Client: The target is the Ancillary SecYEG translocon subunit/Cell division coordinator CpoB TPR domain-containing protein from Rhodobacterales.

Target sequence: MSDTDSFIEEVTEEVRRDRLFRLMRRYGWIAILAILLLVGGAAWNEWRKAQARATAQDFGDSILSALSAEDRAARATALANVDAPNPEAAAVVDLLAAAEGADQDPEAAAARLLDIADRDATLSVYRQIATLKAVTLPGSGLSVEDRRTRLEGMVSEGGVVRLLAEEQLALLALETGDRAGALEALTRIAVDAEATAGLRRRVTQVIVALGEEPPDTPMADPDTATVLQ

Starting nanobody, numbered sequentially along the chain: QVQLVESGGGSVQAGGSLRLSCAASGYTDSILIIAWFRQAPGKGDERVAVIYKKIGSTNYADSVKGRFTISQDNAKNTVYLQMNSLKPEDTALYYCASVGRGVYDPNGYNWGQGTQVTVSS

Co-folded model of the target and the binder:
Amino acid sequence: MSDTDSFIEEVTEEVRRDRLFRLMRRYGWIAILAILLLVGGAAWNEWRKAQARATAQDFGDSILSALSAEDRAARATALANVDAPNPEAAAVVDLLAAAEGADQDPEAAAARLLDIADRDATLSVYRQIATLKAVTLPGSGLSVEDRRTRLEGMVSEGGVVRLLAEEQLALLALETGDRAGALEALTRIAVDAEATAGLRRRVTQVIVALGEEPPDTPMADPDTATVLQ
Amino acid sequence: QVQLVESGGGSVQAGGSLRLSCAASGYTDSILIIAWFRQAPGKGDERVAVIYKKIGSTNYADSVKGRFTISQDNAKNTVYLQMNSLKPEDTALYYCASVGRGVYDPNGYNWGQGTQVTVSS
């Protein structure tokens, strides 16, 4: 019980090792390839995360650098040169640039805002903000008809900005001397169930300033209601 | 942004006159109307007069009609309230308010700080 069992066991073990080595040599490149794919996939994923963080940091640093310029015109120019990593970031930069340039060149600021407003790739809220800012900007060069058309388009779109666009249409009516049309529109906004307290307060202030009594507004801010009595 | 500064308040005897000024600065081209309000002690605010800056139309509260006149000087960006035949009940804090374009700008709806008017018997 003895050397034969040990020999058989030794030979068996050595034969198993040889077969295992041949199997590893034959399939070992698959194991190595699988490890390389796993490591490469993980490294690629970490590289993509690092690039995304670096891009966001570079974008933030570019905005801060642009905003450090000495005057508004220089800031507007610097912001126009910031590289944005996506359409939403581009919209934010362009809104900032338009705000900084509006005093010096309101026509250029309005054109930039309308360019944002016409971007299909930009979220609708940024497009709508850009439209509102363009149509309300003094000295923009936009005609009454152009402003009306854009505001009516926003009303037709509906959503959270519908009543804001209706408010601006009412103010456009005031600009053109249509007091009756403005009061009718403002009164409709004041009783609209979707009107925010802030919007309802603003339109009520205009109705009172025009010399009329506003409709009953049960959600009116007590401080604002006291001021407007 | 629009800023409004009132001036011309003070004390006067009944039957006297005062002229209030509302000076606007900033984005004054955005202003559509300017209104004068008053707040008497213990009372709510009353809109006294309004002017539509683009067309020059005016409107007055019945309590002051015929005694008060609102006018504008666009060269100075200033709106005036000429108050004649003053009565003790005209005693109030007088302030102006502007309405203009600007959904995202407090300059759309602006108030001055006010100027005190006191009318003695």

Consultant: Every structure and effect described here is a computed prediction, with nothing measured.

Client: The first trial changes the binder's Leu32 to Ser in CDR1 and Tyr52 to Phe in CDR2. What happens?

Consultant: This is expected to be a much weaker binder, with no reliable pose. Originally, Leu32 lies against the target's Leu171 and Glu175, and Tyr52 against its Leu174, Arg179 and Leu210. Serine gives up hydrophobic bulk and phenylalanine a hydroxyl, and either loss could matter.

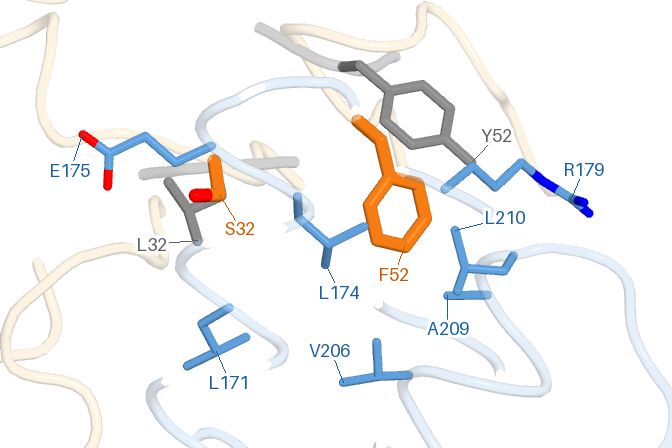
Leu32 to Ser and Tyr52 to Phe near the target's Leu171, Leu174 and Arg179, with old side chains gray, new ones orange and target residues blue. Dashes in these pictures mark polar contacts in a single prediction; the text follows the consensus of the predictions, so the two can differ.

Client: What about Ile33 to Ser in CDR1, with Tyr109 to Trp in CDR3?

Consultant: Again, a much weaker binder is expected. Ile33 normally touches the target's Leu210, and Tyr109 its Arg202. The variant finds no dependable placement, so lost hydrophobic contact and crowding by the larger ring both remain possible causes.

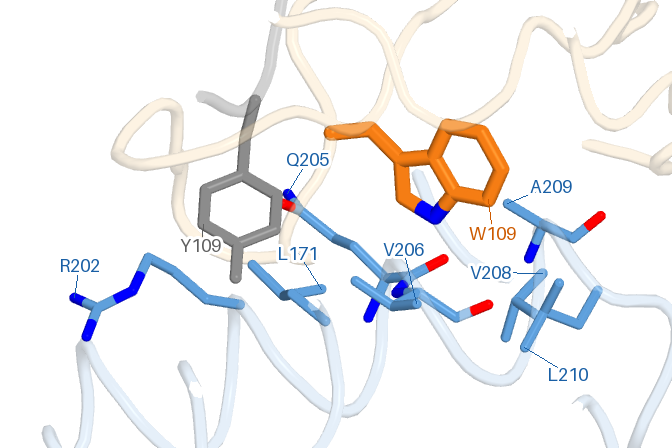
Tyr109 to Trp, overlaid on the earlier pose, near the target's Arg202 and Gln205.

Client: And Arg101 to Gly with Tyr104 to Leu, both in CDR3?

Consultant: The expectation is a far weaker binder, without a settled pose. Arg101 rests on the target's Thr136 and forms a salt bridge with its Glu175, despite the nearby positive Arg147. Glycine can do neither and may loosen the loop, while leucine replaces the ring that meets the target's Leu132.

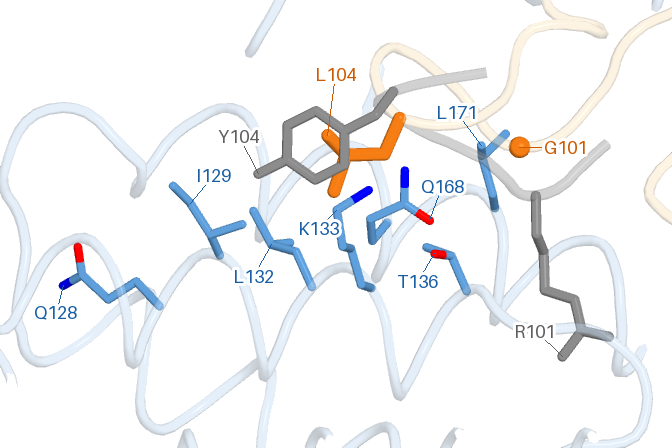
Arg101 to Gly and Tyr104 to Leu near the target's Leu132 and Thr136.

Client: How does Tyr109 to Gln do alone?

Consultant: It is expected to be a stronger binder and becomes the baseline. Glutamine keeps tyrosine's contact with the target's Arg202 and adds a hydrogen bond to that residue's backbone. Its flexible amide probably suits this helical site better than a rigid ring. The binder's Ser30 also comes to touch the target's Pro138.

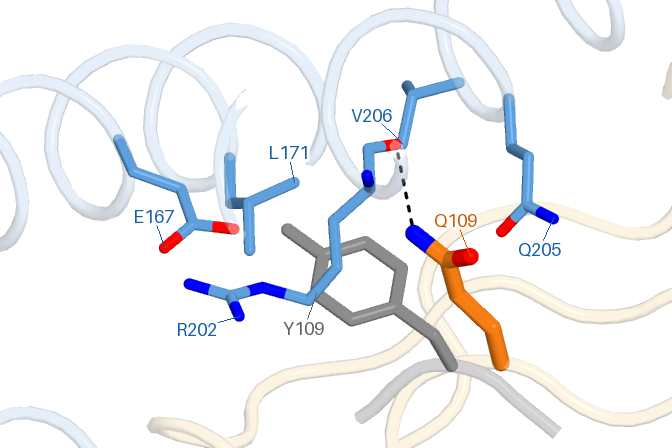
Tyr109 to Gln beside the target's Arg202, Gln205 and Val206.

Client: From there, what about Ile33 to Leu and Gln109 to Asp?

Consultant: That pair is expected to make a weaker binder. Leu33 still meets the target's Leu210, but Asp109 has no lasting contact. Aspartate is shorter and has no side-chain hydrogen bond donor, which may explain this. The Ser30 contact also goes, as does a hydrogen bond from the binder's framework Arg47 to the Leu210 backbone.

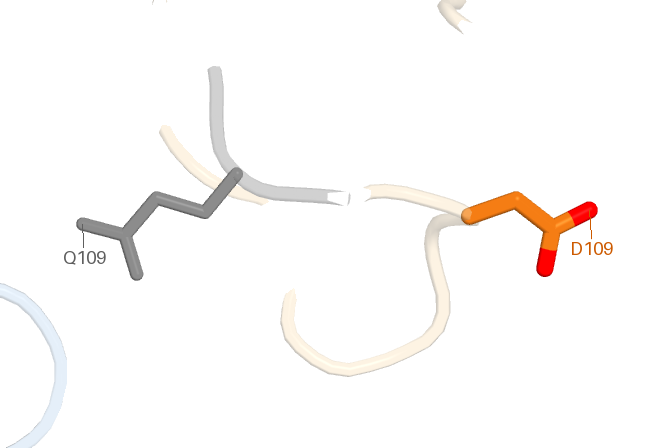
Gln109 to Asp, with the old binder overlaid on the new pose and no target residue close enough to draw.

Client: What does Ser30 to Phe do in CDR1?

Consultant: A weaker binder is expected. Phenylalanine touches the target's loop residue Pro138, as serine does, but the pose shifts and the binder's Gln109 stops packing against the target's Arg202. The ring seems to be accommodated at a cost elsewhere.

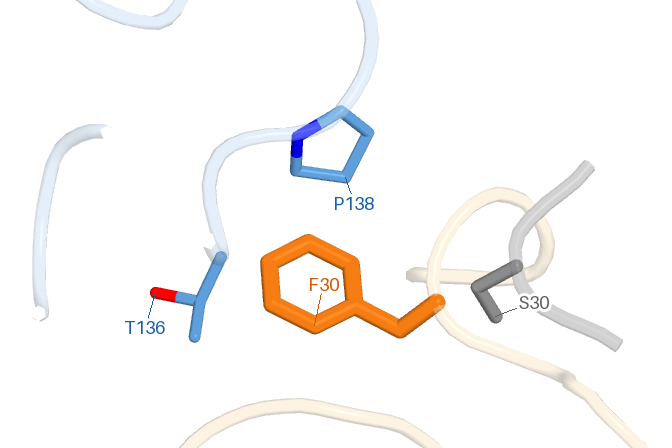
Ser30 to Phe near the target's Thr136 and Pro138.

Client: Next is Leu32 to Glu, with Asn59 to Asp in CDR2.

Consultant: This is expected to be a much weaker binder, and its placement is uncertain. Glutamate puts a negative charge where leucine covers the target's Leu171 and negative Glu175, while Asn59 only grazes the target's Arg179 and Leu210. Both polar replacements of Leu32 fare badly, suggesting a need for hydrophobic bulk, though neither comes alone.

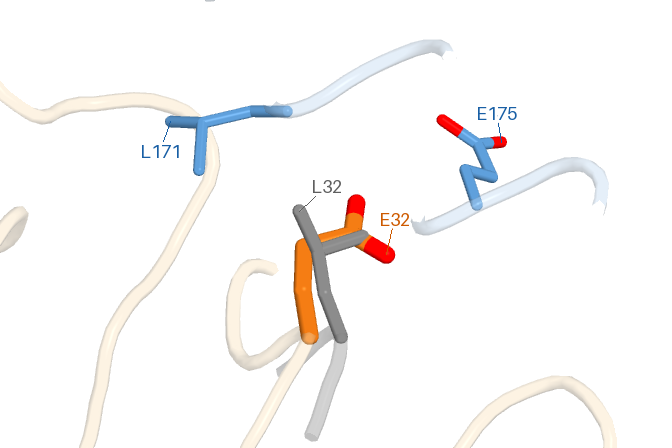
Leu32 to Glu beside the target's Leu171 and Glu175.

Client: What about Ala35 to Ile in CDR1, with Tyr104 to Trp?

Consultant: A far weaker binder is expected, with no trustworthy pose. In the baseline, Ala35 sits against the target's Ala209 and Tyr104 against its Leu164. Both substitutions add bulk, so crowding is plausible at either site.

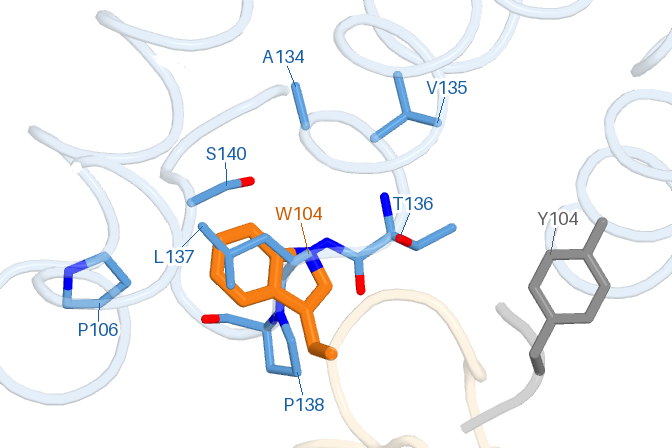
Tyr104 to Trp, overlaid on the earlier pose, near the target's Thr136 and Pro138.

Client: And Ile55 to Ala in CDR2, with Gly102 to Ala in CDR3?

Consultant: Together they are expected to give a stronger binder, and both enter the baseline. Ile55 presses on the target's loop residue Gly177, whereas Ala55 only skims Glu175, Thr176 and Gly177. Ala102 brushes the target's Thr136, where glycine has no steady contact. The binder's Arg101 gains a backbone hydrogen bond with the target's Gln168, although Tyr52 loses its bond to Arg179. Less crowding at 55 or a stiffer CDR3 could account for the gain.

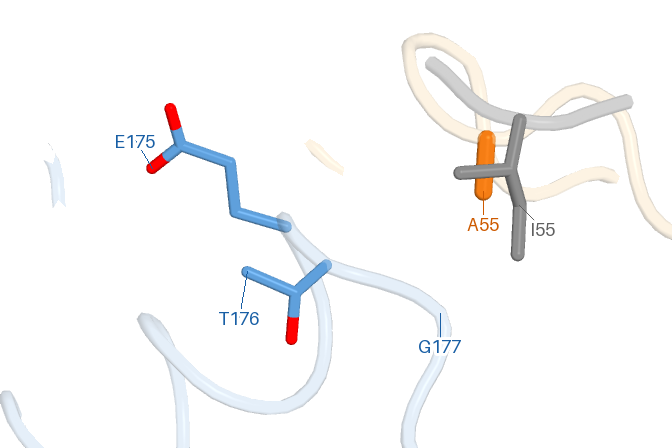
Ile55 to Ala beside the target's Glu175, Thr176 and Gly177.

Client: How about Arg101 to Gly with Val103 to Ile?

Consultant: The result is expected to be a much weaker binder, lacking a reliable pose. Glycine again removes the salt bridge to the target's Glu175, and isoleucine enlarges a side chain already touching its Glu167, Leu171 and Arg202. The recurrence casts suspicion on Gly101 without isolating it.

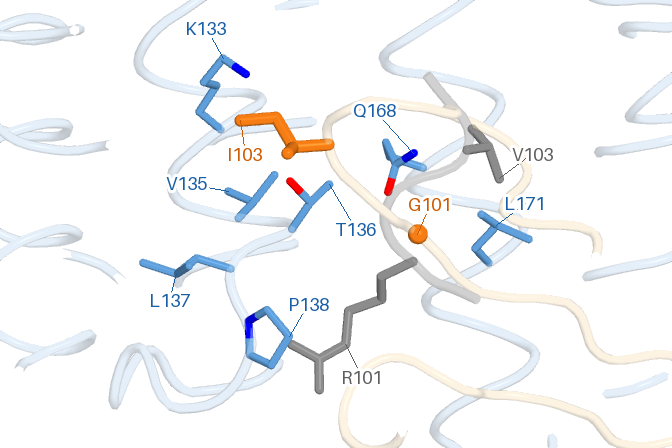
Arg101 to Gly and Val103 to Ile, overlaid on the earlier pose, near the target's Thr136, Gln168 and Leu171.

Client: What about Tyr52 to Val and Arg101 to His?

Consultant: This is expected to be about as strong a binder as the baseline, which stays. Val52 keeps the target's Leu174 but loses Arg179 and Leu210. His101 retains Thr136 and hydrogen bonds to Gln168, giving up both the Glu175 salt bridge and the like-charge approach to Arg147. Other contacts rearrange, so gains and losses may cancel, but the salt bridge appears dispensable.

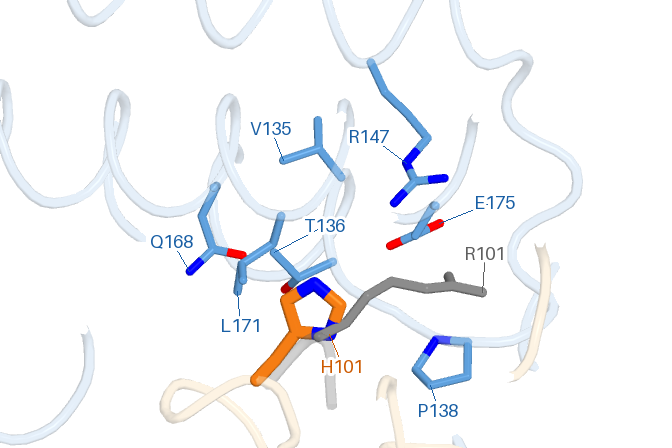
Arg101 to His among the target's Thr136, Arg147, Gln168 and Glu175.

Client: And Arg101 to Tyr with Tyr104 to Asn?

Consultant: A stronger binder is expected, and both substitutions carry forward. Tyr101 lies against the target's Thr136 and Leu171 and hydrogen bonds to Glu175, so it engages that acid without bringing a positive charge near Arg147. Asn104 gives up tyrosine's packing and hydrogen bond with Thr136 and only brushes the target's Arg72 and Ala99. The binder's Leu32 and Asn59 also gain contacts with Leu174 and Arg179, respectively. Tyr101 offers the clearer explanation, though the credit belongs to the pair.

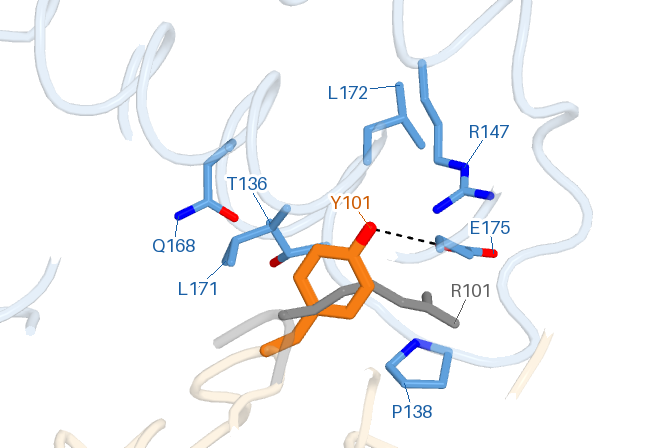
Arg101 to Tyr among the target's Thr136, Arg147, Leu171 and Glu175.

Client: What happens with Tyr52 to Glu and Tyr101 to Arg?

Consultant: They are expected to produce a weaker binder, in a shifted pose. Tyr52 covers the target's Leu174, Gly177, Arg179 and Leu210, but glutamate hardly reaches Leu174 and Arg179. Arg101 restores the Glu175 salt bridge, along with the likely repulsion from Arg147, and loses the ring's packing. The opposite charges apparently do not repay the lost aromatic contacts.

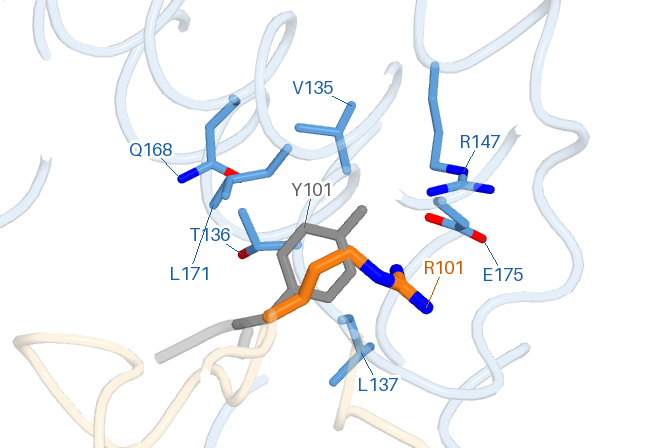
Tyr101 to Arg near the target's Arg147, Leu171 and Glu175.

Client: What about Tyr101 to Phe with Asn104 to Leu?

Consultant: The expectation is a much weaker binder, with no dependable placement. Phenylalanine lacks the hydroxyl that bonds to the target's Glu175, while leucine makes a lightly contacting polar position hydrophobic. Either could contribute.

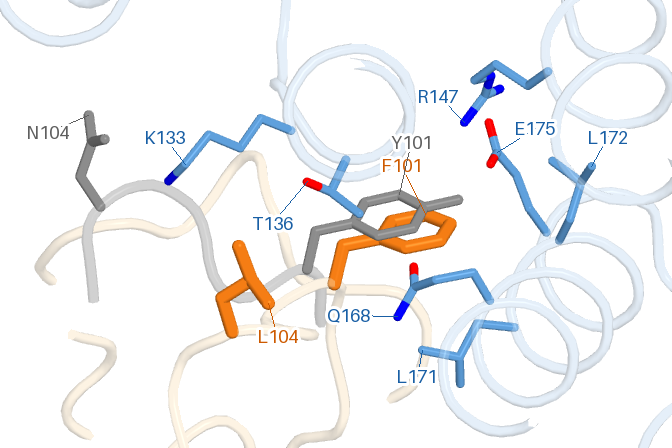
Tyr101 to Phe and Asn104 to Leu near the target's Lys133, Thr136 and Glu175.

Client: And Tyr101 to Phe with Ala55 to His?

Consultant: This too is expected to be a far weaker binder. Phe101 touches the target's Thr136, Leu171 and Glu175, but the hydrogen bond is gone. His55, like alanine, makes only glancing contact around the target's Gly177. The binder's Leu32 and Ile33 lose Leu174, although its Lys54 gains a salt bridge with Glu175. Keeping the ring's packing seems insufficient here.

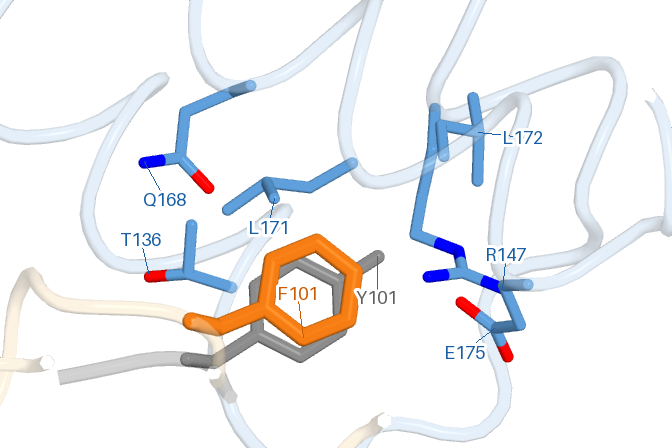
Tyr101 to Phe beside the target's Thr136, Leu171 and Glu175.

Client: How does Tyr101 to Phe fare with Gln109 to Val?

Consultant: A much weaker binder is expected, without a settled pose. Neither new side chain can make its predecessor's hydrogen bond, to the target's Glu175 or its Arg202 backbone. Phe101 fares badly with three different partners, which suggests that the hydroxyl matters, although it is never removed alone.

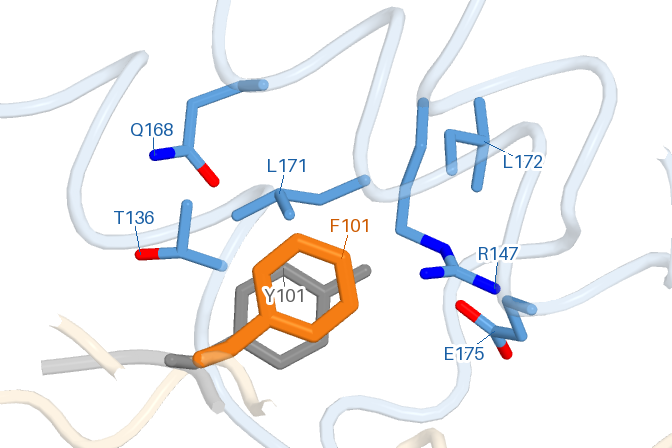
Tyr101 to Phe near the target's Gln168, Leu171 and Glu175.

Client: What about Tyr52 to Phe with Ser57 to Lys in CDR2?

Consultant: It is expected to be neither a stronger nor a weaker binder, so the baseline stands. Phe52 keeps tyrosine's contacts with the target's Leu174, Gly177, Arg179 and Leu210, and Lys57 rests on Gly177, which serine only grazes. This hydroxyl looks optional, which points toward Leu32 to Ser as the first trial's problem, though the background differs.

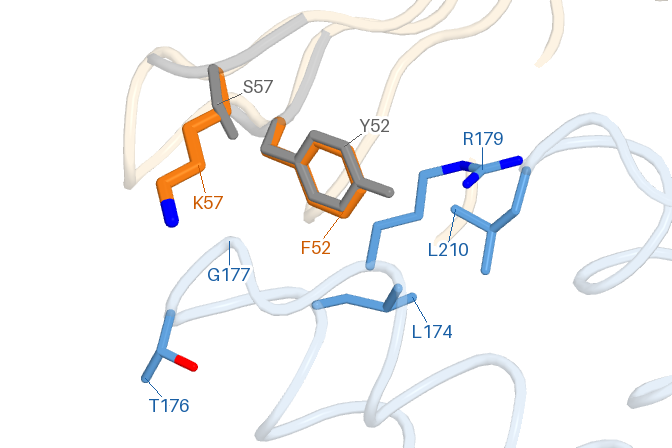
Tyr52 to Phe and Ser57 to Lys near the target's Leu174, Gly177 and Arg179, with the old binder overlaid on the new pose.

Client: Which design comes out best overall?

Consultant: The baseline carrying Ile55 to Ala, Arg101 to Tyr, Gly102 to Ala, Tyr104 to Asn and Tyr109 to Gln. It is expected to be a much stronger binder than the start, and its interface is confidently predicted.

Final sequence: QVQLVESGGGSVQAGGSLRLSCAASGYTDSILIIAWFRQAPGKGDERVAVIYKKAGSTNYADSVKGRFTISQDNAKNTVYLQMNSLKPEDTALYYCASVGYAVNDPNGQNWGQGTQVTVSS

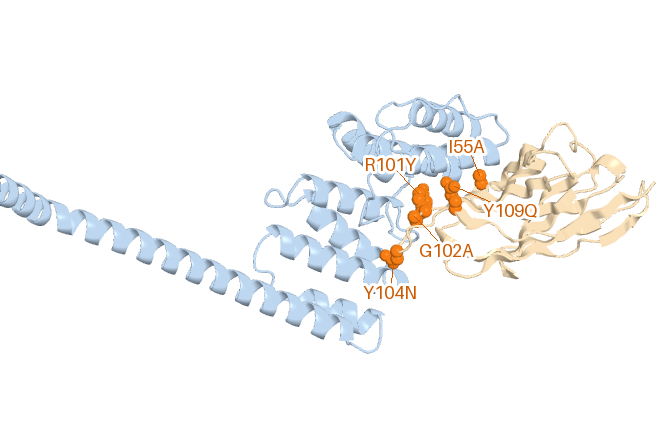
The final complex, with the target pale blue, the binder pale orange and side chains that differ from the start as orange spheres.

Client: So what does this target want from a binder?

Consultant: The predictions favor hydrophobic cover on its helices, with well-placed neutral hydrogen bonding groups. Binder position 101 suits tyrosine, whose ring meets the target's Thr136 and Leu171 while its hydroxyl reaches Glu175. Position 109 suits glutamine, bonding to the target's Arg202 backbone, and this is the only gain isolated by a single substitution.

Leu32 and Ile33 cover the target's patch around Leu171 and Leu174, joined by position 52, where either tyrosine or phenylalanine appears to serve. The binder's Ala35, Phe37, Arg47 and Val99 meet the target's stretch from Val206 to Gly211, though only Ala35 is varied. Alanine at 55 and 102 and asparagine at 104 accompany gains despite little direct contact.

The predictions disfavor phenylalanine at 30 and, less certainly because the substitutions come in pairs, polar residues at 32 or 33, extra bulk at 35, glutamate at 52, glycine or phenylalanine at 101, leucine or tryptophan at 104, and aspartate, valine or tryptophan at 109.